# Side-chain swaps in a nanobody against antibiotic biosynthesis monooxygenase

This site asks a binder to handle mixed chemistry: acidic and basic side chains lie among exposed leucines, on a surface built from both helices and strands. Covering the nonpolar parts also takes water away from nearby charges, which is costly unless they find partners. The target is an antibiotic biosynthesis monooxygenase from the Terrabacteria group, possibly a single domain of it.

Target sequence: MGYVLAVEWTAKAGQGDRIAEIQREFAPLARQEPGCRKFFVSRSGDDPDVFFLYEEYDDEAAFDAHLETPHFDRLIRGAALDLLAGSQKAIYEPLD

Starting nanobody: EVQLVESGGGLVQAGGSLRLSCVASGIFSPNDERAWYRQPPGNERDWVATIHSDSTYYADSVKGRFTVSRDNAKNTLYLQMNSLEPEDTATYYCWDESTAIWGQGTLVTVSS

Computed backbone of the complex, before any changes:
Amino acid sequence: MGYVLAVEWTAKAGQGDRIAEIQREFAPLARQEPGCRKFFVSRSGDDPDVFFLYEEYDDEAAFDAHLETPHFDRLIRGAALDLLAGSQKAIYEPLD
Amino acid sequence: EVQLVESGGGLVQAGGSLRLSCVASGIFSPNDERAWYRQPPGNERDWVATIHSDSTYYADSVKGRFTVSRDNAKNTLYLQMNSLEPEDTATYYCWDESTAIWGQGTLVTVSS
Repeated sequence: MGYVLAVEWTAKAGQGDRIAEIQREFAPLARQEPGCRKFFVSRSGDDPDVFFLYEEYDDEAAFDAHLETPHFDRLIRGAALDLLAGSQKAIYEPLD
Repeated sequence: EVQLVESGGGLVQAGGSLRLSCVASGIFSPNDERAWYRQPPGNERDWVATIHSDSTYYADSVKGRFTVSRDNAKNTLYLQMNSLEPEDTATYYCWDESTAIWGQGTLVTVSS
């Protein structure tokens, strides 16, 4: 049982360093959430403006709680959102 | 070309209702996150509501009064706003996660 998101972020051209900076602050905060099992952010080796996020939560309700945290509001809605050119997101169920 | 166009704003008395629409043109994924934000006059933009797949999320200030929904066949996002208060006065924007595109905004003015 679990709730997995595989997310690709594309930053606006040249904004990758700012996104990396935001995610270095955000990822540890996300991992401290009670319902967050895993939160990993990686930067593309081919394009410095592209990032991959692996997120895993206890269930969808834990993901809902993640979206309502003060750090999500401050760092994602308040900072990262205006630096993005787009994103792709897919939902998975862990097989373990 | 991808665009988001909001409509349905206007002047309304406190306690009243409005329904906002955001029509998407171009190719959008039907399961991507769509959201409503608002910017009160002279203030920063605030999150209002999000729809992701079939799940909906609301800012505390609008819970129980506002409902976000979408009609994928019409490529349209809706915001039903009930029990409006003067503090809801703002320009309302829709936003699409996959494209990071904002609409132009629609003004809602709630008079006391």

All structures and outcomes here are computed predictions, with no experiment behind them. Residues are numbered sequentially along each chain, not by an antibody scheme. Each variant is built on and compared with the reference, the best design so far.

In the starting model, the binder's E33 (CDR1) and E97 (CDR3) form salt bridges with target K89. Its CDR2 meets target E60, D64, L67, K89 and I91, while CDR3 runs beside target A85 to S87. Aromatic framework residues cover target R77 and L81.

## Variant 1: S55I

The CDR2 swap S55I is predicted to be harmful. Serine hydrogen bonds to target E60, whereas the isoleucine variant cannot be placed reliably on the target. A branched hydrocarbon has no way to replace that bond, which may account for the setback.

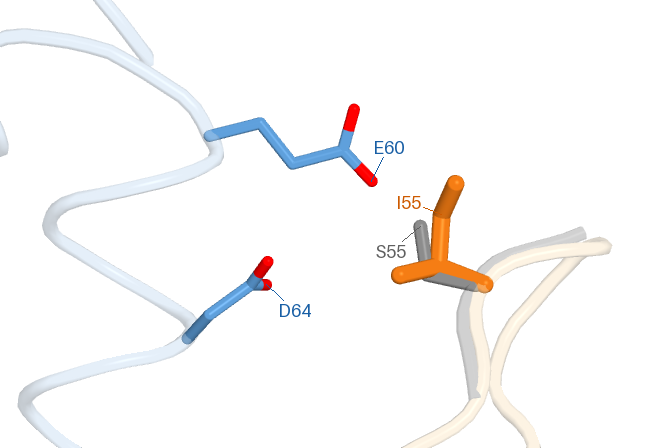
S55I overlaid on the earlier pose near target E60 and D64, with the old side chain in gray, the new one in orange and target residues in blue. Here and below, any dashes link polar atoms that lie close in one sampled model; the text goes by what most predictions agree on, which may be fewer bonds.

## Variant 2: S55K

S55K, at the same position, comes out behind in the prediction. Lysine might seem a natural partner for target E60, but the model finds no convincing arrangement for this variant. In the starting pose, the small size of serine may matter more than a complementary charge.

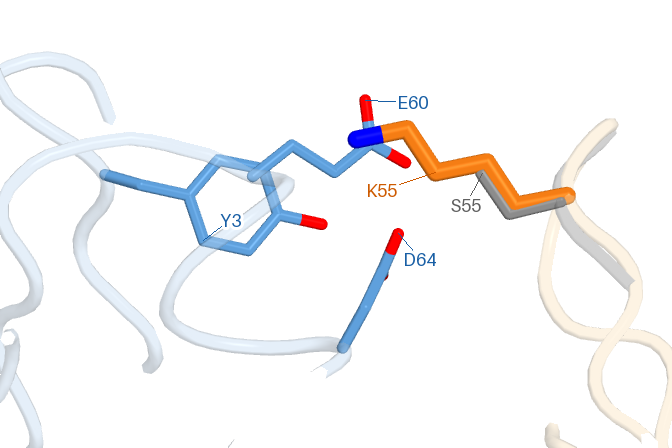
S55K overlaid on the earlier pose, with target Y3, E60 and D64.

## Variant 3: S29D, H52Y and Y57F

Combining S29D in CDR1 with H52Y and Y57F in CDR2 is predicted to be harmless, with no real gain. Neither residue at binder position 29 holds a lasting contact. H52 rests against target K89 and I91, while Y52 lies against target F63 and K89 and hydrogen bonds to target Y3.

F57 stays on target D64 and L67 and adds E68, but lacks the tyrosine's hydrogen bond to D64. The bond from binder S55 to target E60 also disappears. Gains and losses plausibly cancel, and the starting design remains the reference.

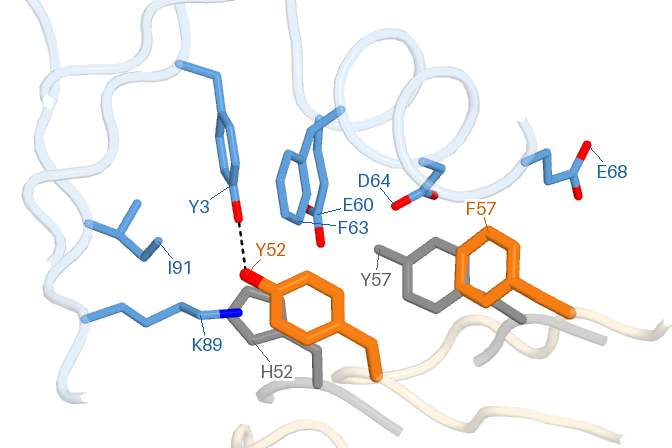
Y57F and H52Y among target Y3, E60, F63, D64, E68, K89 and I91.

## Variant 4: S55K, T99Y and A100V

S55K together with the CDR3 swaps T99Y and A100V comes out far ahead in the prediction. The nanobody shifts on the target, and K55 forms a salt bridge with target E68 in place of serine's bond to E60. Where A100 meets only target A85, V100 fits along L84, A85, G86 and S87. T99 grazes target A85 and G86, and Y99 has no consistent partner.

In the new pose, binder E33 switches its salt bridge from target K89 to R77, and binder Y37 leaves target L81 and hydrogen bonds to the R77 backbone. There are apparent costs too: binder Y57 loses its bond to target D64, and binder R45 approaches the similarly charged target K12.

Since S55K alone is harmful, its effect seems to depend on the accompanying swaps or the pose, and no single swap can take the credit. All three carry forward into the new reference.

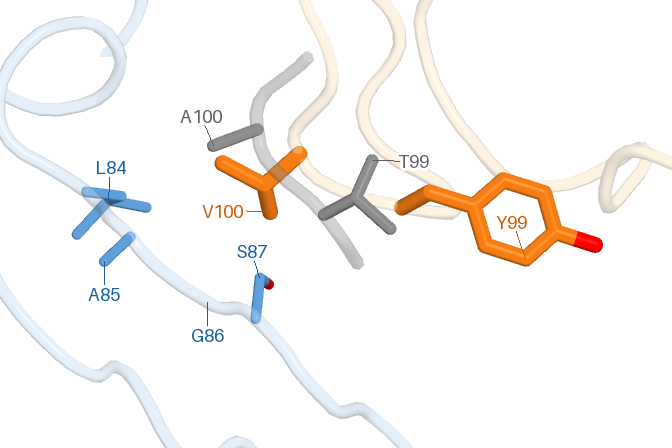
A100V and T99Y beside target L84, A85, G86 and S87.

## Variant 5: H52M, Y57D and V100M

The set H52M, Y57D and V100M is predicted to be very harmful. In the reference, H52 only brushes target L67, Y57 lies against target E68 and R77, and V100 follows the target strand. The variant has no dependable placement. Aspartate near target E68 could be repelled, and methionine may fit the strand poorly, but these effects cannot be separated.

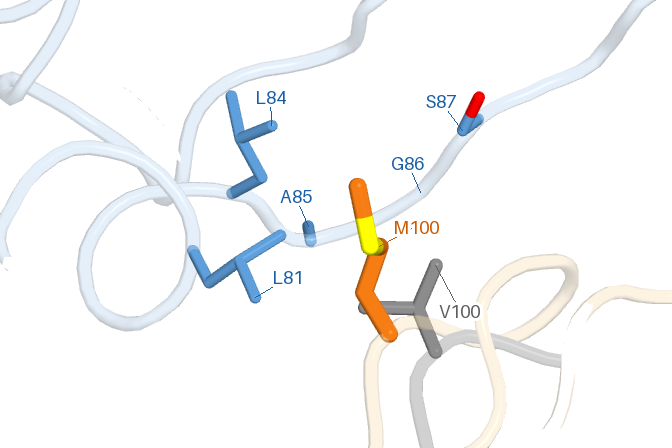
V100M with target L81 and the stretch from L84 to S87.

## Variant 6: V100L

On its own, V100L in CDR3 falls far behind in the prediction. Valine contacts target L84 through S87, yet with leucine the model no longer settles on a pose. Leucine is one carbon larger and branches farther from the backbone, so this position appears to select for shape as well as nonpolar character.

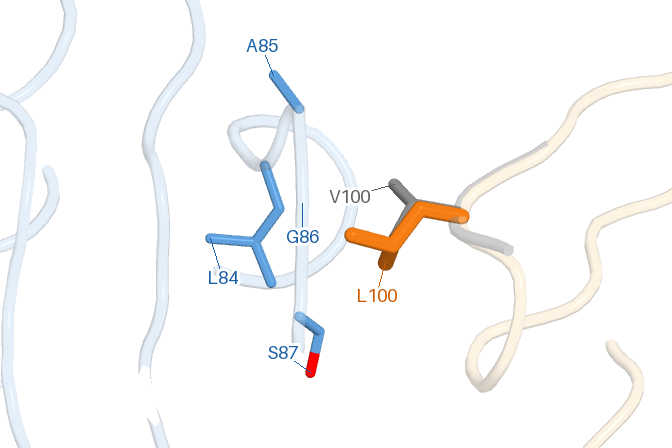
V100L overlaid on the earlier pose along target L84 to S87.

## Variant 7: H52Y

The single CDR2 swap H52Y is predicted to be strongly harmful. Histidine's light touch on target L67 gives way to tyrosine resting on target K89 and I91, and the pose moves. Binder E33 returns from target R77 to K89, binder Y37 loses the R77 backbone, and binder K55 and Y57 engage target D64.

Much of this resembles the starting interface. The larger ring may gain local contact at the price of pulling the nanobody out of a better overall arrangement.

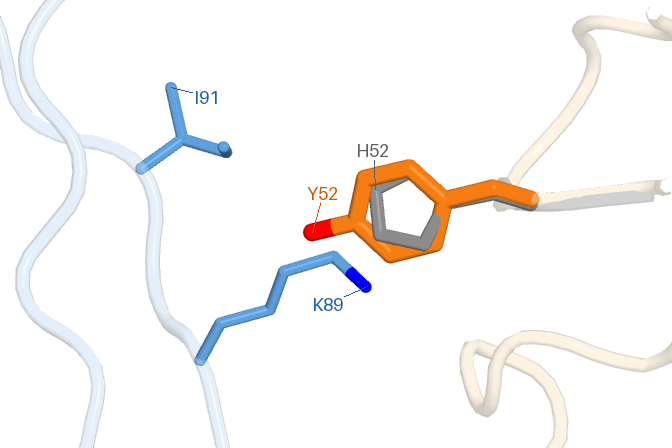
H52Y near target K89 and I91, with the old binder overlaid on the new pose.

## Variant 8: N31Q

N31Q in CDR1 comes out level in the prediction. Asparagine just reaches target K89, and glutamine keeps no regular contact. Binder W47 also loses contact with target G78. Both contacts seem peripheral, and the swap is not kept.

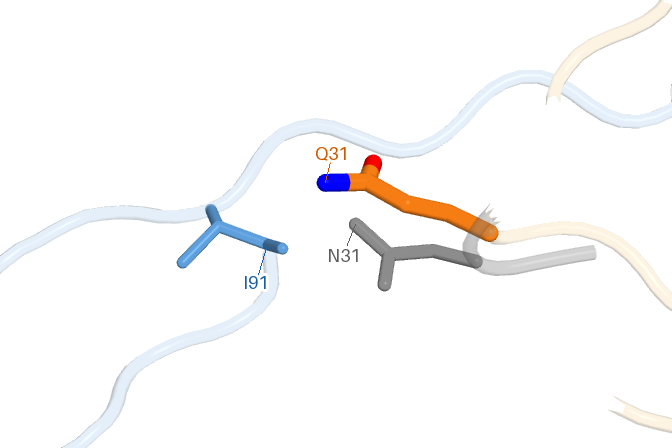
N31Q shown with target I91.

## Variant 9: S53K

S53K in CDR2 is predicted to be helpful. Serine has no stable partner, while lysine forms a salt bridge with target E60. Its length and positive charge probably let it reach this acid without disturbing the pose, and the only loss is binder W47's contact with target G78. This variant becomes the reference, adding K53 to K55, Y99 and V100.

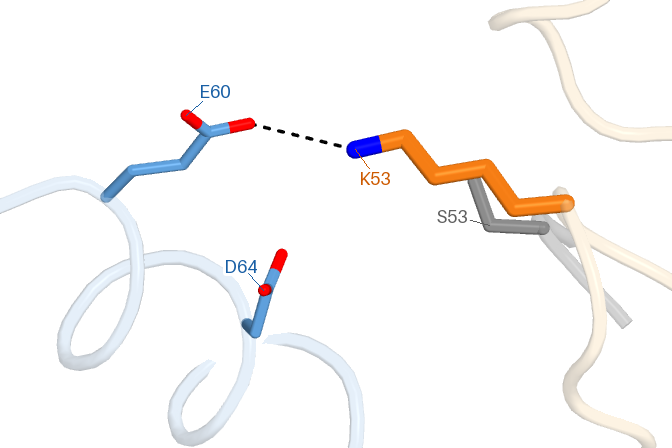
S53K with target E60 and D64.

## Variant 10: K55P, Y57R and E97Q

With K55P and Y57R in CDR2 and E97Q in CDR3, the design comes out far behind in the prediction. The swaps remove the charges that pair K55 with target E68 and E97 with target K89, along with the ring that lies on target E68 and R77. No trustworthy pose emerges. Any of these losses could contribute, as could proline's restriction of the loop backbone.

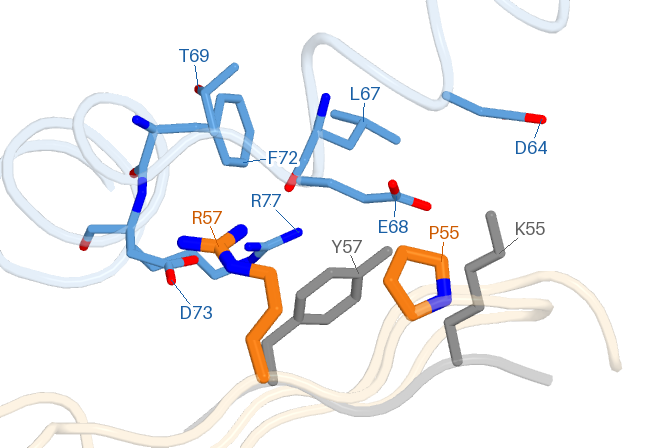
Y57R and K55P overlaid on the earlier pose, near target residues including D64, L67, E68 and R77.

## Variant 11: K53M

The prediction marks K53M as very harmful. Methionine leans on target I91 instead of pairing with E60, and binder D32 loses its salt bridge with target K89. Because methionine is long and flexible but neutral, the result points to charge as lysine's useful feature. The drop is larger than the gain from S53K, so the disruption at D32 may matter as well.

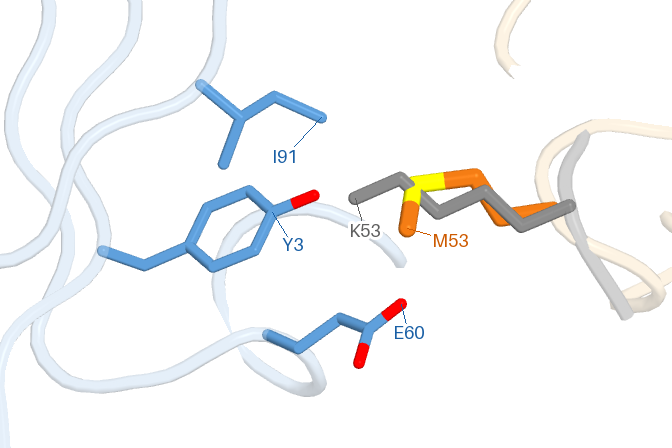
K53M with target Y3, E60 and I91, the old binder overlaid on the new pose.

## Variant 12: H52Y

H52Y, now on the reference containing K53, is predicted to be harmless but no improvement. Where histidine skims target L67, tyrosine settles against target F63 and L67, and the pose holds. The only sequence difference from variant 7 is K53, whose pairing with target E60 may anchor the nanobody well enough to tolerate the larger ring. The reference keeps H52.

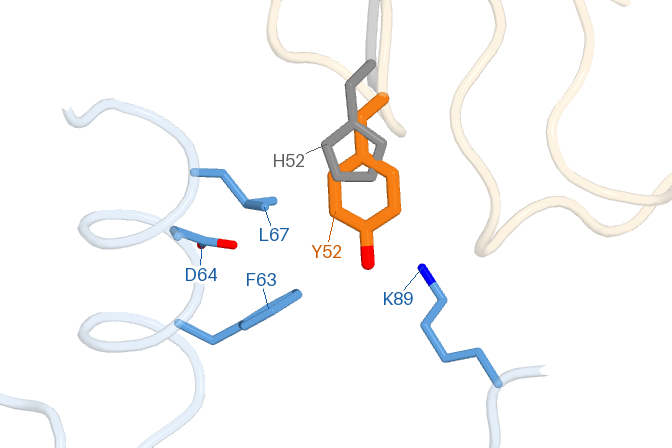
H52Y among target F63, D64, L67 and K89.

## Variant 13: V100L

Repeated with K53 present, V100L comes out behind in the prediction. Leucine keeps target G86 and S87 but gives up L84 and A85, and binder W47's renewed contact with target G78 does not make up for it. The penalty is milder than in variant 6, again suggesting that K53 steadies the interface. Valine is preferred in both backgrounds.

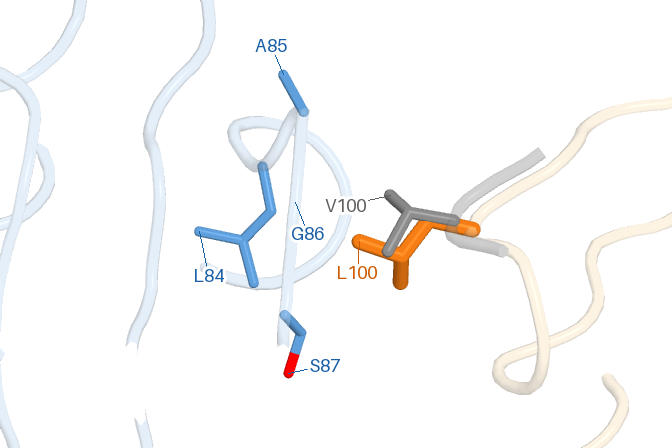
V100L beside target L84, A85, G86 and S87.

## Variant 14: H52F, Y57N and V100P

Together, H52F, Y57N and V100P are predicted to be highly harmful. F52 moves from histidine's spot by target L67 onto K89 and I91. N57 touches target L67 and hydrogen bonds to E68 but no longer covers R77. P100 retains only target L84 and A85.

The pose shifts, with binder E33 turning to target K89, binder D32 losing that lysine, and binder Y37 releasing the target R77 backbone. The resemblance to variant 7 suggests a similar rearrangement, though it cannot be assigned to one swap.

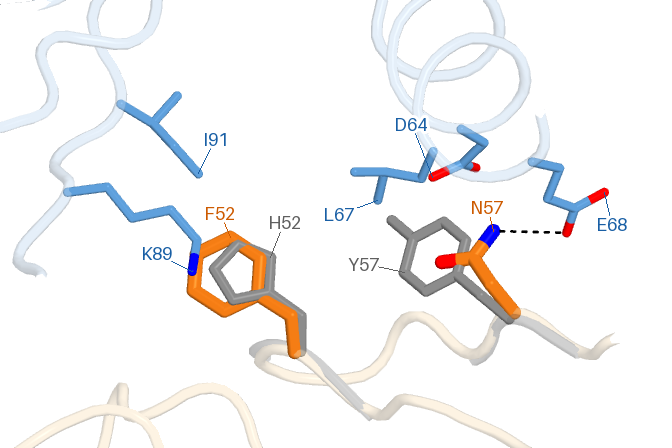
Y57N and H52F with target D64, L67, E68, K89 and I91, the old binder overlaid on the new pose.

## Variant 15: Y57L

Y57L alone leaves the design far behind in the prediction. Tyrosine spans target E68 and R77, whereas leucine sits on L67 and E68. Binder E33 and Y37 also lose their polar links to target R77, and binder D32 parts from target K89. The broad tyrosine ring probably helps position the arginine for its other partners, which leucine seems unable to do.

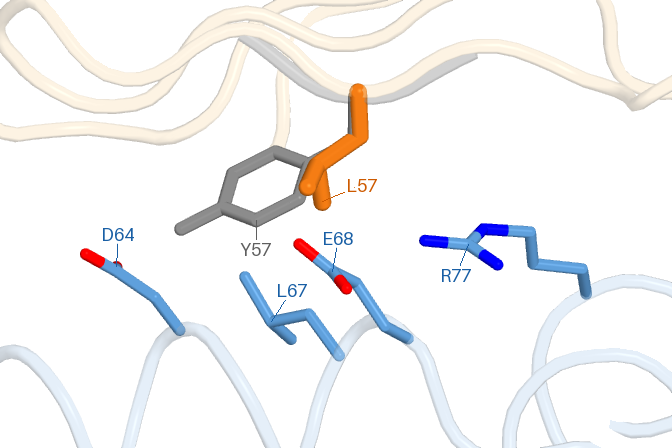
Y57L with target D64, L67, E68 and R77, the old binder overlaid on the new pose.

## Variant 16: E33W, D54T and Y57F

E33W in CDR1, with D54T and Y57F in CDR2, is predicted to be very harmful. In the reference, E33 pairs with target R77, Y57 rests on target E68 and R77, and D54 has no persistent contact. The variant's placement is too uncertain to read new contacts from. Trading the acid for a bulky tryptophan is a plausible cause, but the other swaps may share the blame.

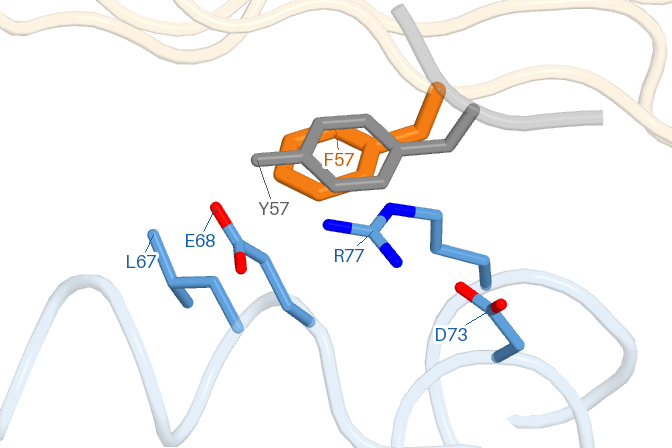
Y57F with target L67, E68, D73 and R77.

## Variant 17: D32G, E33Y and Y58H

The CDR1 swaps D32G and E33Y, joined by Y58H in CDR2, come out far behind in the prediction. D32 and E33 supply salt bridges to target K89 and R77 respectively, while Y58 makes only glancing contact with target D73. The model cannot dock the variant with any certainty. Removing the CDR1 acids is a likely explanation, although neither is tested alone.

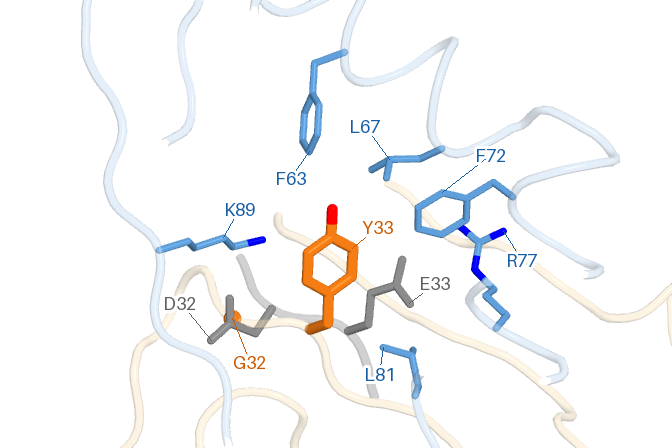
E33Y and D32G with target F63, L67, F72, R77, L81 and K89.

## The resulting design: S53K, S55K, T99Y and A100V

Variant 9 is the best design overall. It comes out far ahead of the starting nanobody in the prediction, and its interface is modelled with confidence.

Final sequence: EVQLVESGGGLVQAGGSLRLSCVASGIFSPNDERAWYRQPPGNERDWVATIHKDKTYYADSVKGRFTVSRDNAKNTLYLQMNSLEPEDTATYYCWDESYVIWGQGTLVTVSS

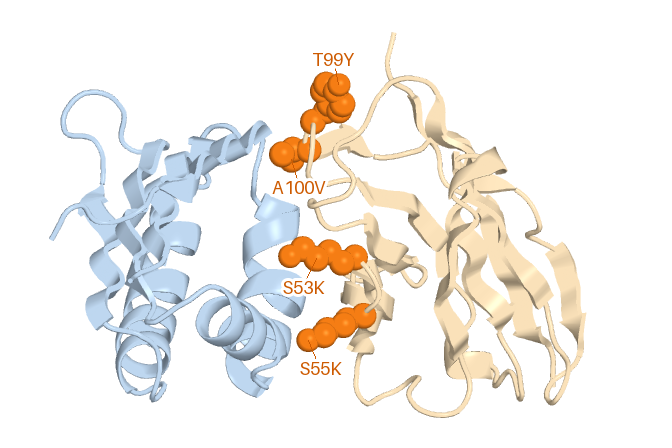
The whole final complex, with the target in pale blue, the binder in pale orange and the side chains of S53K, S55K, T99Y and A100V as orange spheres.

## What this target wants from a binder

The predictions favor charges matched to each part of the site. Binder K53 and K55 face the target's helical acids E60 and E68, binder D32 and E97 pair with target K89, and binder E33 pairs with target R77. The evidence is most direct for K53, where single swaps rank lysine above serine and methionine. K55 is favored only as part of a combination with V100 and Y99, the latter having no clear contact role.

Target R77 appears to be a hub, also held by binder Y37, W47, T50 and Y57, with tyrosine much preferred to leucine at 57. Along target L84 to S87, the models favor a compact, branched valine at binder position 100. Binder W95 covers target L81, and binder R45 and W102 meet target D82, though no swap tests these positions.

The predictions argue against leucine at binder position 100 and against combinations that strip the CDR1 acids. A larger ring at binder position 52 is at best neutral, and variants that move the nanobody away from its hold on target R77 fare poorly even when they gain contacts elsewhere.